# Side-chain edits in a minibinder against a GTA-gp10 family protein

The target is a GTA-gp10 family protein from Alphaproteobacteria, or possibly one domain of it. Its site is largely helical, mixing hydrophobic side chains with a few charged ones.

Target sequence: MARQISGEVSLKVGRQVRRLRLEIGGILDLEDHFDMGLVPLLTTRLPECRLGDLAALLVAMTGGAPADEGARRTAAADIHEAGIATAAKAIARCLELTFSGSECSPVVEESVGKKPVRGRRAPSHPT

Starting binder sequence: SSAFVREFHRALAQLTRRSLREALREIDAAEGSVEDFRRRLKRLARRAARRSGRSSRAIRRMVELIEESGASYPQLTLIVYTHAALA

Co-folded model of the target and the binder:
Amino acid sequence: MARQISGEVSLKVGRQVRRLRLEIGGILDLEDHFDMGLVPLLTTRLPECRLGDLAALLVAMTGGAPADEGARRTAAADIHEAGIATAAKAIARCLELTFSGSECSPVVEESVGKKPVRGRRAPSHPT
Amino acid sequence: SSAFVREFHRALAQLTRRSLREALREIDAAEGSVEDFRRRLKRLARRAARRSGRSSRAIRRMVELIEESGASYPQLTLIVYTHAALA
Repeated sequence: MARQISGEVSLKVGRQVRRLRLEIGGILDLEDHFDMGLVPLLTTRLPECRLGDLAALLVAMTGGAPADEGARRTAAADIHEAGIATAAKAIARCLELTFSGSECSPVVEESVGKKPVRGRRAPSHPT
Repeated sequence: SSAFVREFHRALAQLTRRSLREALREIDAAEGSVEDFRRRLKRLARRAARRSGRSSRAIRRMVELIEESGASYPQLTLIVYTHAALA
């Protein structure tokens, strides 16, 4: 894949490639699993870099249920095989692209005459 | 440690959007080397000083925190990327 446009990232695990994408359902499943909101999960817990937490994120990013212990065990083995630094970078990129990509969602104007920002920026990150 | 994470996020919050994007590029370019990321941040702080003293001081604080904490490359990657994603 020549470019990461839709929040999808590839993670090589031995001879296989895992495709990482975090959809809304995955986000909700993570919040349920950790019993905390996404923002504190990402800002306070995830930076501790616990293998189990990375595994839960990887499960959600590959379409599985992070509450599934068997899925988390498989994901932890994948992280170990890929290398923790490599896997953490892929997970981090997936998160960044997921939230950056959400700018394309329809905007519901509620009341205040909020105008489209003329200064929309192309990501400086390679696309 | 929790203290490191809080202080590092606090420093990141002081960056202009331009400096934050530059820091994100620098962690990506360091490719697993905390030492390389630290050197890149020092150069970034010098460039940022020409535009924003606040950003330059924040970047230098980030360098100090990395030196003091022994933070790993995966931790730094997660912190910088999550801050950028939520900013």

The 87-residue binder initially docked mainly through helix 5, which lay across target residues including Leu42, Pro47, Lys89 and Phe99. All structures were computed, and each effect reflects a model's rating of the interface rather than a measurement. Every step edited the current lead, initially the starting binder, and was compared with it.

## Step 1: Arg25

Changing arginine 25 to leucine was predicted to be neutral. Neither side chain made steady contact with the target from this helix 2 position, so removing the charge apparently mattered little. The starting binder remained the lead.

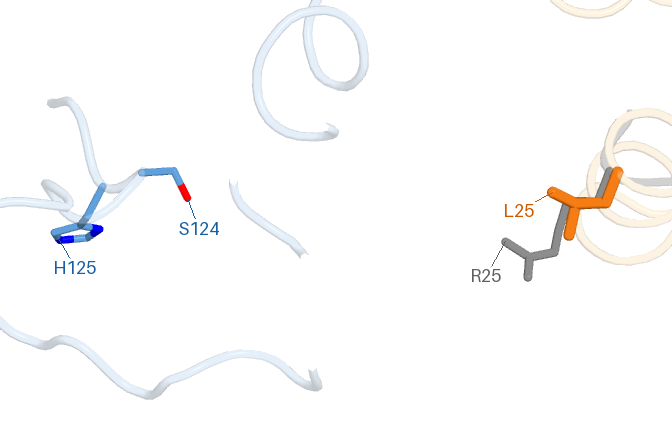
Arginine 25 to leucine near target Ser124 and His125, with the old side chain gray, the new one orange and target residues blue. Here and below, any dashes link polar atoms that lie close in one sampled model; the text goes by what most predictions agree on, which may be fewer bonds.

## Step 2: Arg25 and Tyr81

With arginine 25 to glutamate and tyrosine 81 to asparagine, predicted binding was reduced. In helix 5, Tyr81 had packed against target Ala92, Arg93 and Glu96, whereas asparagine reached only Ala92. Position 25 still had no steady partner. Lost packing or the charge reversal could have been responsible, and neither edit was kept.

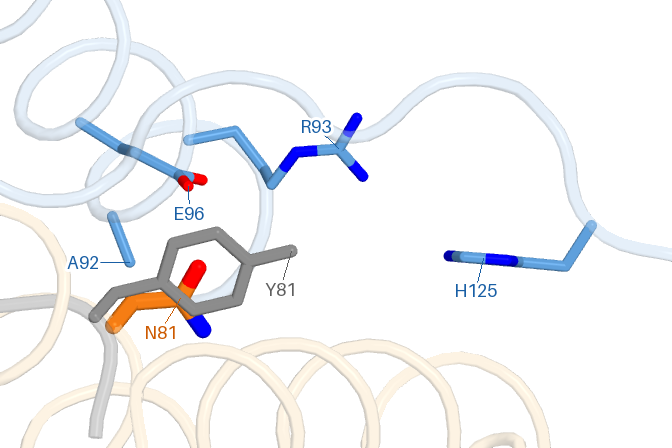
Tyrosine 81 to asparagine, with target Ala92, Arg93, Glu96 and His125.

## Step 3: Tyr81 and Thr82

Tyrosine 81 to glycine, together with threonine 82 to alanine, scored above the current lead. Gly81 only grazed target Ala92, while Ala82 kept threonine's contact with target Leu42. Binder Tyr73 gained packing against target Lys89, and binder Ala85 against target Leu95. Trimming this face may have let helix 5 settle closer, although this step did not separate the edits. Both entered the lead.

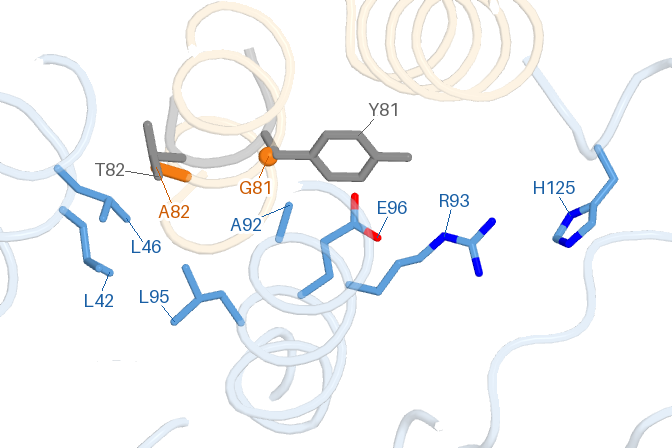
Tyrosine 81 to glycine and threonine 82 to alanine, with target residues including Leu42, Ala92, Leu95 and Glu96.

## Step 4: Glu22 and Asp28

Glutamate 22 to glutamine and aspartate 28 to isoleucine gave weaker predicted binding. Position 22 stayed clear of the target. Isoleucine, being uncharged, could not maintain Asp28's salt bridge to target Lys89, a plausible cost. Binder Tyr73 also left target Ala85. New contacts with target Glu96, a salt bridge from binder Arg25 and packing from binder Ala84, did not compensate. The pair was dropped.

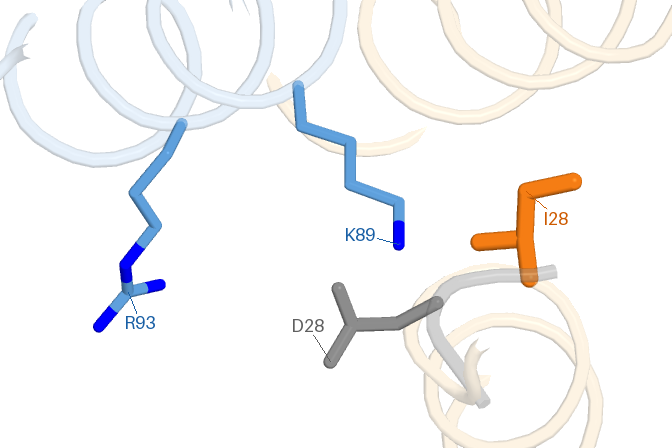
Aspartate 28 to isoleucine beside target Lys89 and Arg93.

## Step 5: Arg21 and Gly81

After arginine 21 to tryptophan and glycine 81 to leucine, predicted affinity decreased sharply. The model could not place the binder reliably. Arg21 had lacked a steady partner and Gly81 had just brushed target Ala92, so crowding by leucine was one possibility, but the tryptophan could not be excluded. The lead stayed as it was.

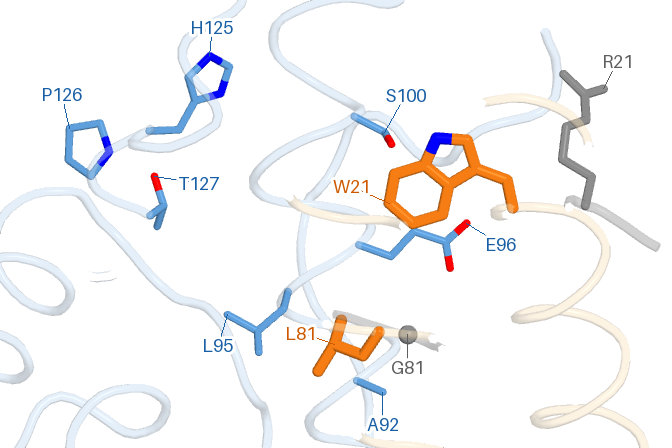
Arginine 21 to tryptophan and glycine 81 to leucine, with target residues including Ala92, Leu95, Glu96 and Ser100.

## Step 6: Gln75

Glutamine 75 to proline was predicted to be strongly deleterious. Gln75 had hydrogen-bonded to the backbone of target Pro47, and the variant had no dependable docking position. Proline cannot donate a hydrogen bond and also restricts the backbone, so it may have both removed an anchor and distorted helix 5. Glutamine was retained.

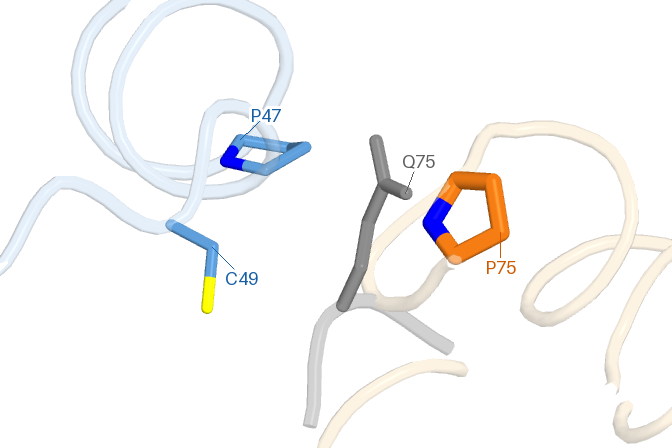
Glutamine 75 to proline, laid onto the earlier design's pose, with target Pro47 and Cys49.

## Step 7: Arg17 and Leu86

The variant carrying arginine 17 to histidine and leucine 86 to phenylalanine scored below the current lead. Position 17 made no steady contact either way. Phe86 kept leucine's packing on target Val39 and Leu42 and added target Phe99, while binder Ala82 picked up target Thr43. These added contacts did not explain the decline, and the variant was set aside.

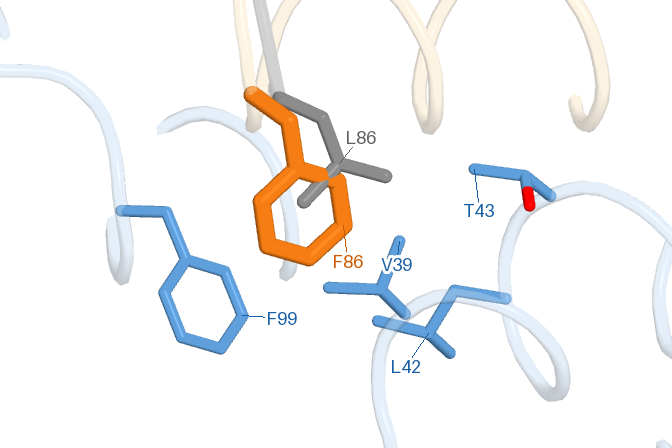
Leucine 86 to phenylalanine among target Val39, Leu42, Thr43 and Phe99.

## Step 8: His9

Changing histidine 9 to arginine improved predicted binding. This helix 1 residue still packed against target Thr43, though it lost histidine's hydrogen bond to that residue's backbone. Binder Thr77 gained contact with target Ala88. The flexible arginine may have allowed better seating, but the contacts offered no firm explanation. Arg9 joined the lead.

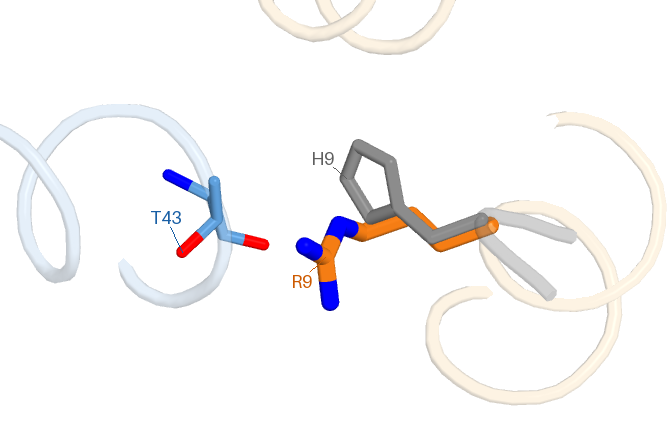
Histidine 9 to arginine next to target Thr43.

## Step 9: Leu24 and Leu86

Predicted affinity decreased with leucine 24 to lysine and leucine 86 to valine. Lys24 turned a glancing contact with target Glu96 into a salt bridge, but the bridge between binder Asp28 and target Lys89 disappeared. The shorter Val86 touched target Phe99 instead of Val39 and Leu42. The losses presumably outweighed the new charge pair, and both leucines stayed.

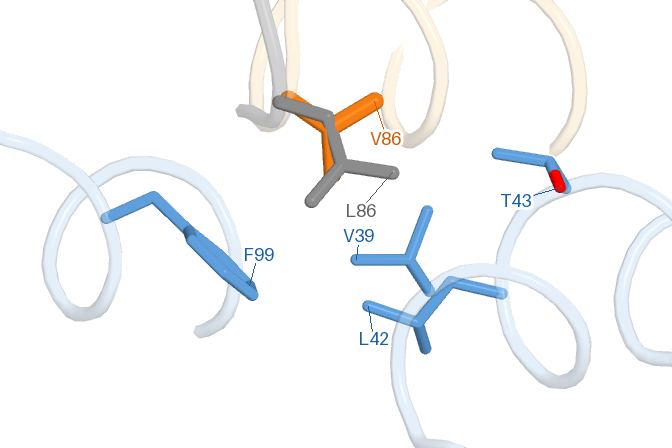
Leucine 86 to valine, with target Val39, Leu42, Thr43 and Phe99.

## Step 10: Gln75 and Leu86

Combining glutamine 75 to histidine with leucine 86 to aspartate made predicted binding much weaker. No trustworthy complex emerged. Histidine may have lacked glutamine's reach to the target Pro47 backbone, while aspartate would bring a charge against hydrophobic target Val39 and Leu42. Either could have sufficed, and neither was kept.

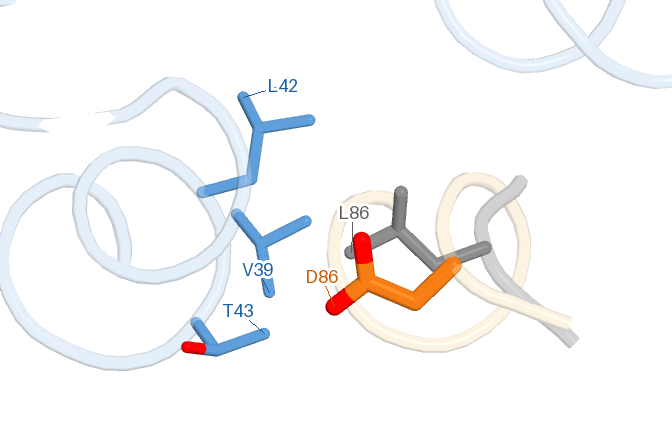
Leucine 86 to aspartate, laid onto the earlier design's pose, with target Val39, Leu42 and Thr43.

## Step 11: Asp28 and Leu86

Aspartate 28 to serine plus leucine 86 to methionine scored far below the current lead. Ser28 made a backbone hydrogen bond with target Lys89 in place of the salt bridge. Met86 packed on target Val39, Leu42 and, newly, Phe99. Losing the charge pair probably contributed, although the contacts hardly accounted for so large a fall. Both edits were discarded.

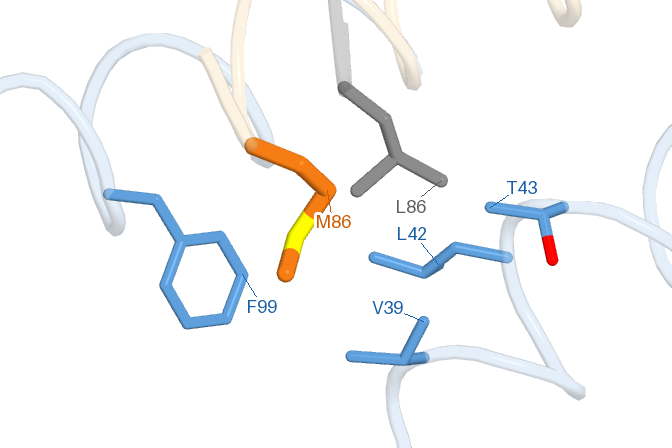
Leucine 86 to methionine among target Val39, Leu42, Thr43 and Phe99.

## Step 12: Arg9 and Gly81

With arginine 9 to alanine and glycine 81 to valine, predicted binding was greatly reduced. The binder's placement became uncertain. Alanine was probably too short to preserve Arg9's contact with target Thr43, and branched valine may have fitted poorly opposite target Ala92. Their effects could not be separated, and the lead was unchanged.

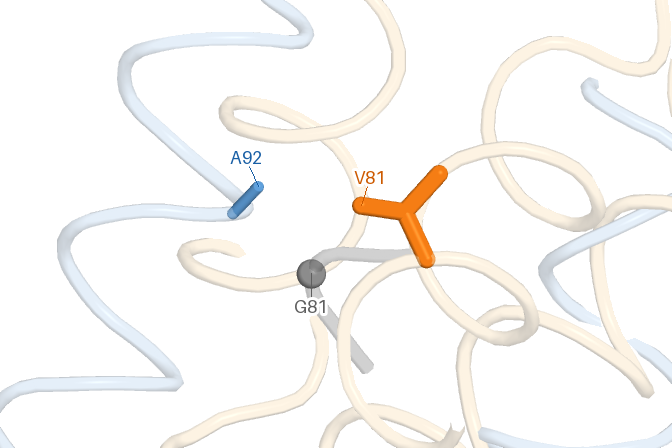
Glycine 81 to valine, laid onto the earlier design's pose, beside target Ala92.

## Step 13: Tyr73 and Gly81

Tyrosine 73 to tryptophan with glycine 81 to serine was predicted to be highly deleterious. Tyr73 had rested on target Ala85 and Lys89, but tryptophan only skimmed Ala85. Ser81 packed against target Ala92 and Glu96 and hydrogen-bonded to the latter, while binder Ser2 bonded to target Glu48.

However, binder Asp28, Thr77 and Leu78 lost their respective contacts with target Lys89, Ala88 and Cys49. This suggested that the added bulk had shifted the binder. Neither edit was carried forward.

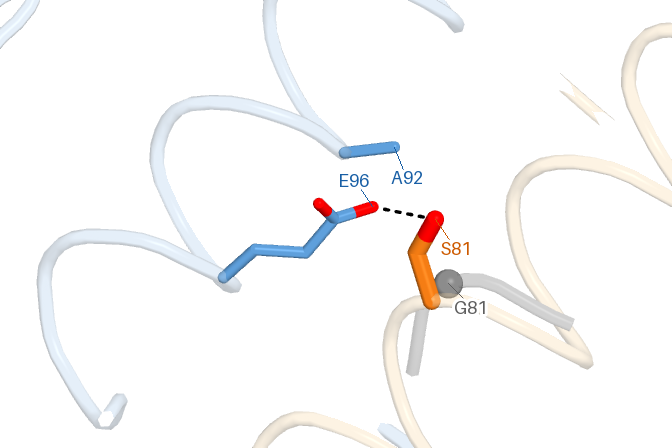
Glycine 81 to serine, with target Ala92 and Glu96.

## Step 14: Ala23 and Thr77

Predicted affinity increased with alanine 23 to valine and threonine 77 to valine. Position 23 had no steady target contact. Val77 packed on target Ala88 and Lys89 as threonine had, and binder Ala84 gained contact with target Glu96. Replacing a hydroxyl with a methyl may have suited the alanine and the lysine's hydrocarbon stem, though Val23 could have helped indirectly. Both valines entered the lead.

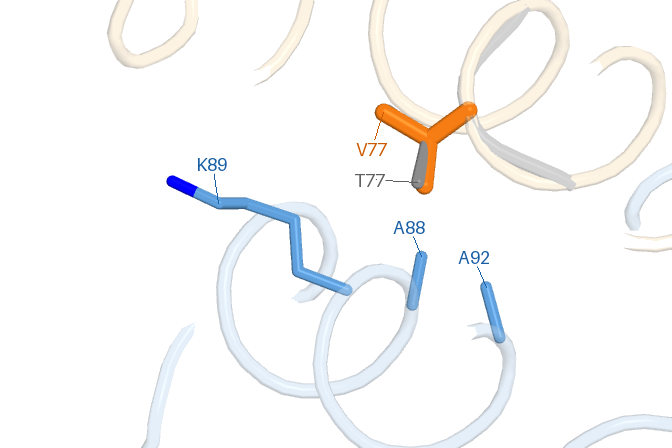
Threonine 77 to valine beside target Ala88, Lys89 and Ala92.

## Step 15: Arg9 and Pro74

Arginine 9 to glycine and proline 74 to histidine left predicted binding essentially unchanged. Gly9 lost target Thr43, and His74 kept target Ile84 while exchanging Ala85 for Cys49. Binder Val5, Gln75 and His83 gained target Thr44, Cys49 and Thr43, respectively, whereas binder Leu78 left target Cys49 and binder Ala84 left target Glu96. Gains and losses seemed to balance, and the lead was retained.

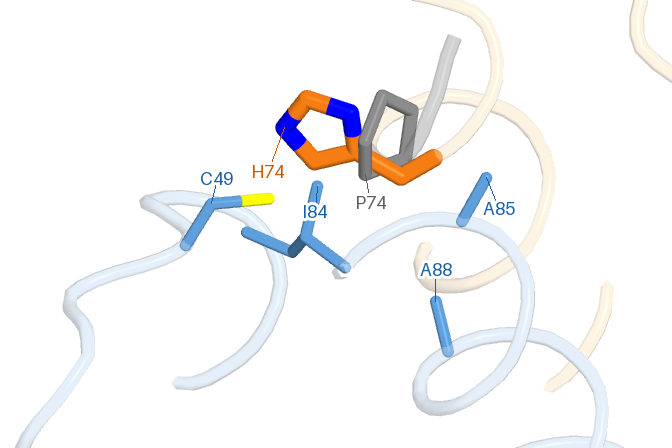
Proline 74 to histidine, with target Cys49, Ile84, Ala85 and Ala88.

## Step 16: Val77

Valine 77 to alanine weakened predicted binding. Valine's packing on target Ala88 and Lys89 gave way to faint contacts with Lys89 and Ala92. Binder Tyr73 also lost target Lys89, although binder Asp28 gained packing there. Alanine was apparently too small to fill the space, so valine stayed.

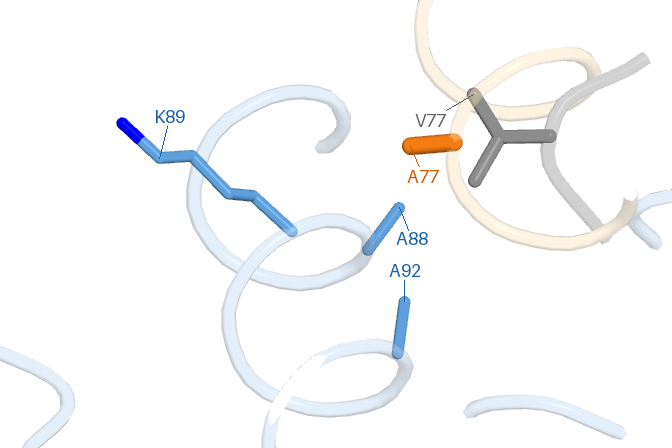
Valine 77 to alanine near target Ala88, Lys89 and Ala92.

## Step 17: Lys42 and Ala58

Together, lysine 42 to glutamate and alanine 58 to glycine were predicted to be neutral. These positions, in helices 3 and 4, had no steady target contact before or after. Binder Ala84 lost target Glu96 without evident cost. The edits were not adopted.

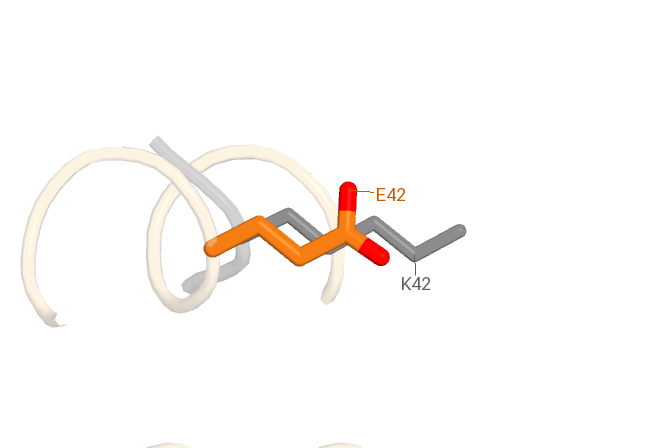
Lysine 42 to glutamate, with no target residue close enough to be drawn.

## Step 18: Gly81

Reverting glycine 81 to tyrosine scored below the current lead. The ring regained target Ala92, Arg93 and Glu96, but binder Asp28 and Tyr73 lost their contacts with target Lys89, and binder Val77 lost target Ala88. This single edit supported a role for glycine in the step 3 gain, probably by letting neighbouring residues sit closer. Glycine was kept.

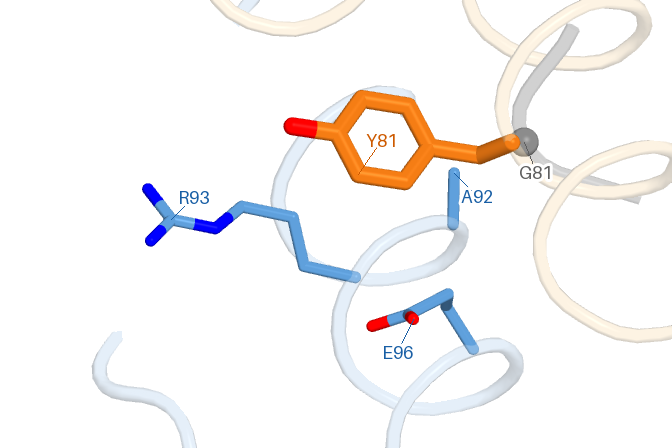
Glycine 81 to tyrosine, with target Ala92, Arg93 and Glu96.

## The final design

The best design came from step 14 and carried Arg9, Val23, Val77, Gly81 and Ala82. Its interface was confidently modelled, and its predicted binding was much stronger than the starting binder's.

Final binder sequence: SSAFVREFRRALAQLTRRSLREVLREIDAAEGSVEDFRRRLKRLARRAARRSGRSSRAIRRMVELIEESGASYPQLVLIVGAHAALA

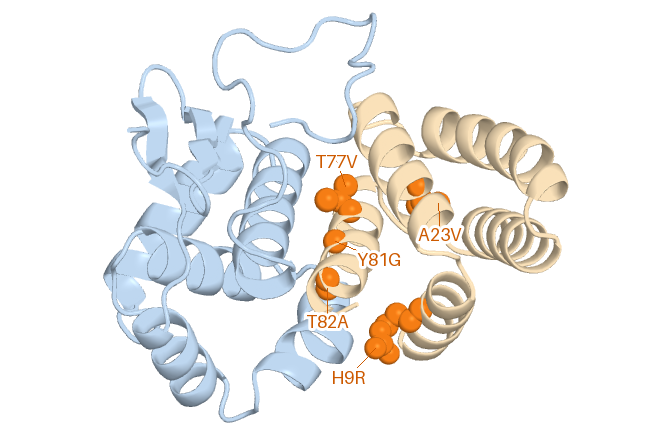
The whole final complex, with the target pale blue, the binder pale orange and side chains differing from the start as orange spheres.

## What the predictions favor

The predictions favored a closely seated helix 5 with moderately sized hydrophobic side chains: Val77 against target Ala88 and Lys89, and Leu86 against target Val39 and Leu42. Every variant replacing Leu86 scored lower, though each carried a second edit. Binder Leu78, Ile79 and Ala85 supplied further packing but were never varied.

Glycine was preferred at binder position 81, opposite target Ala92, alongside Ala82. Larger residues at 81 could add local contacts while the design as a whole scored lower.

Around this core, the favored design kept Gln75 as a hydrogen-bond donor to the target Pro47 backbone, an acidic Asp28 for target Lys89, and Tyr73 across target Ala85 and Lys89. Arginine beat histidine at binder position 9, although its contact appeared replaceable.

The clearest things to avoid were proline at binder position 75, alanine at 77 and tyrosine at 81. Paired edits also argued against removing the charge at 28 or introducing one at 86.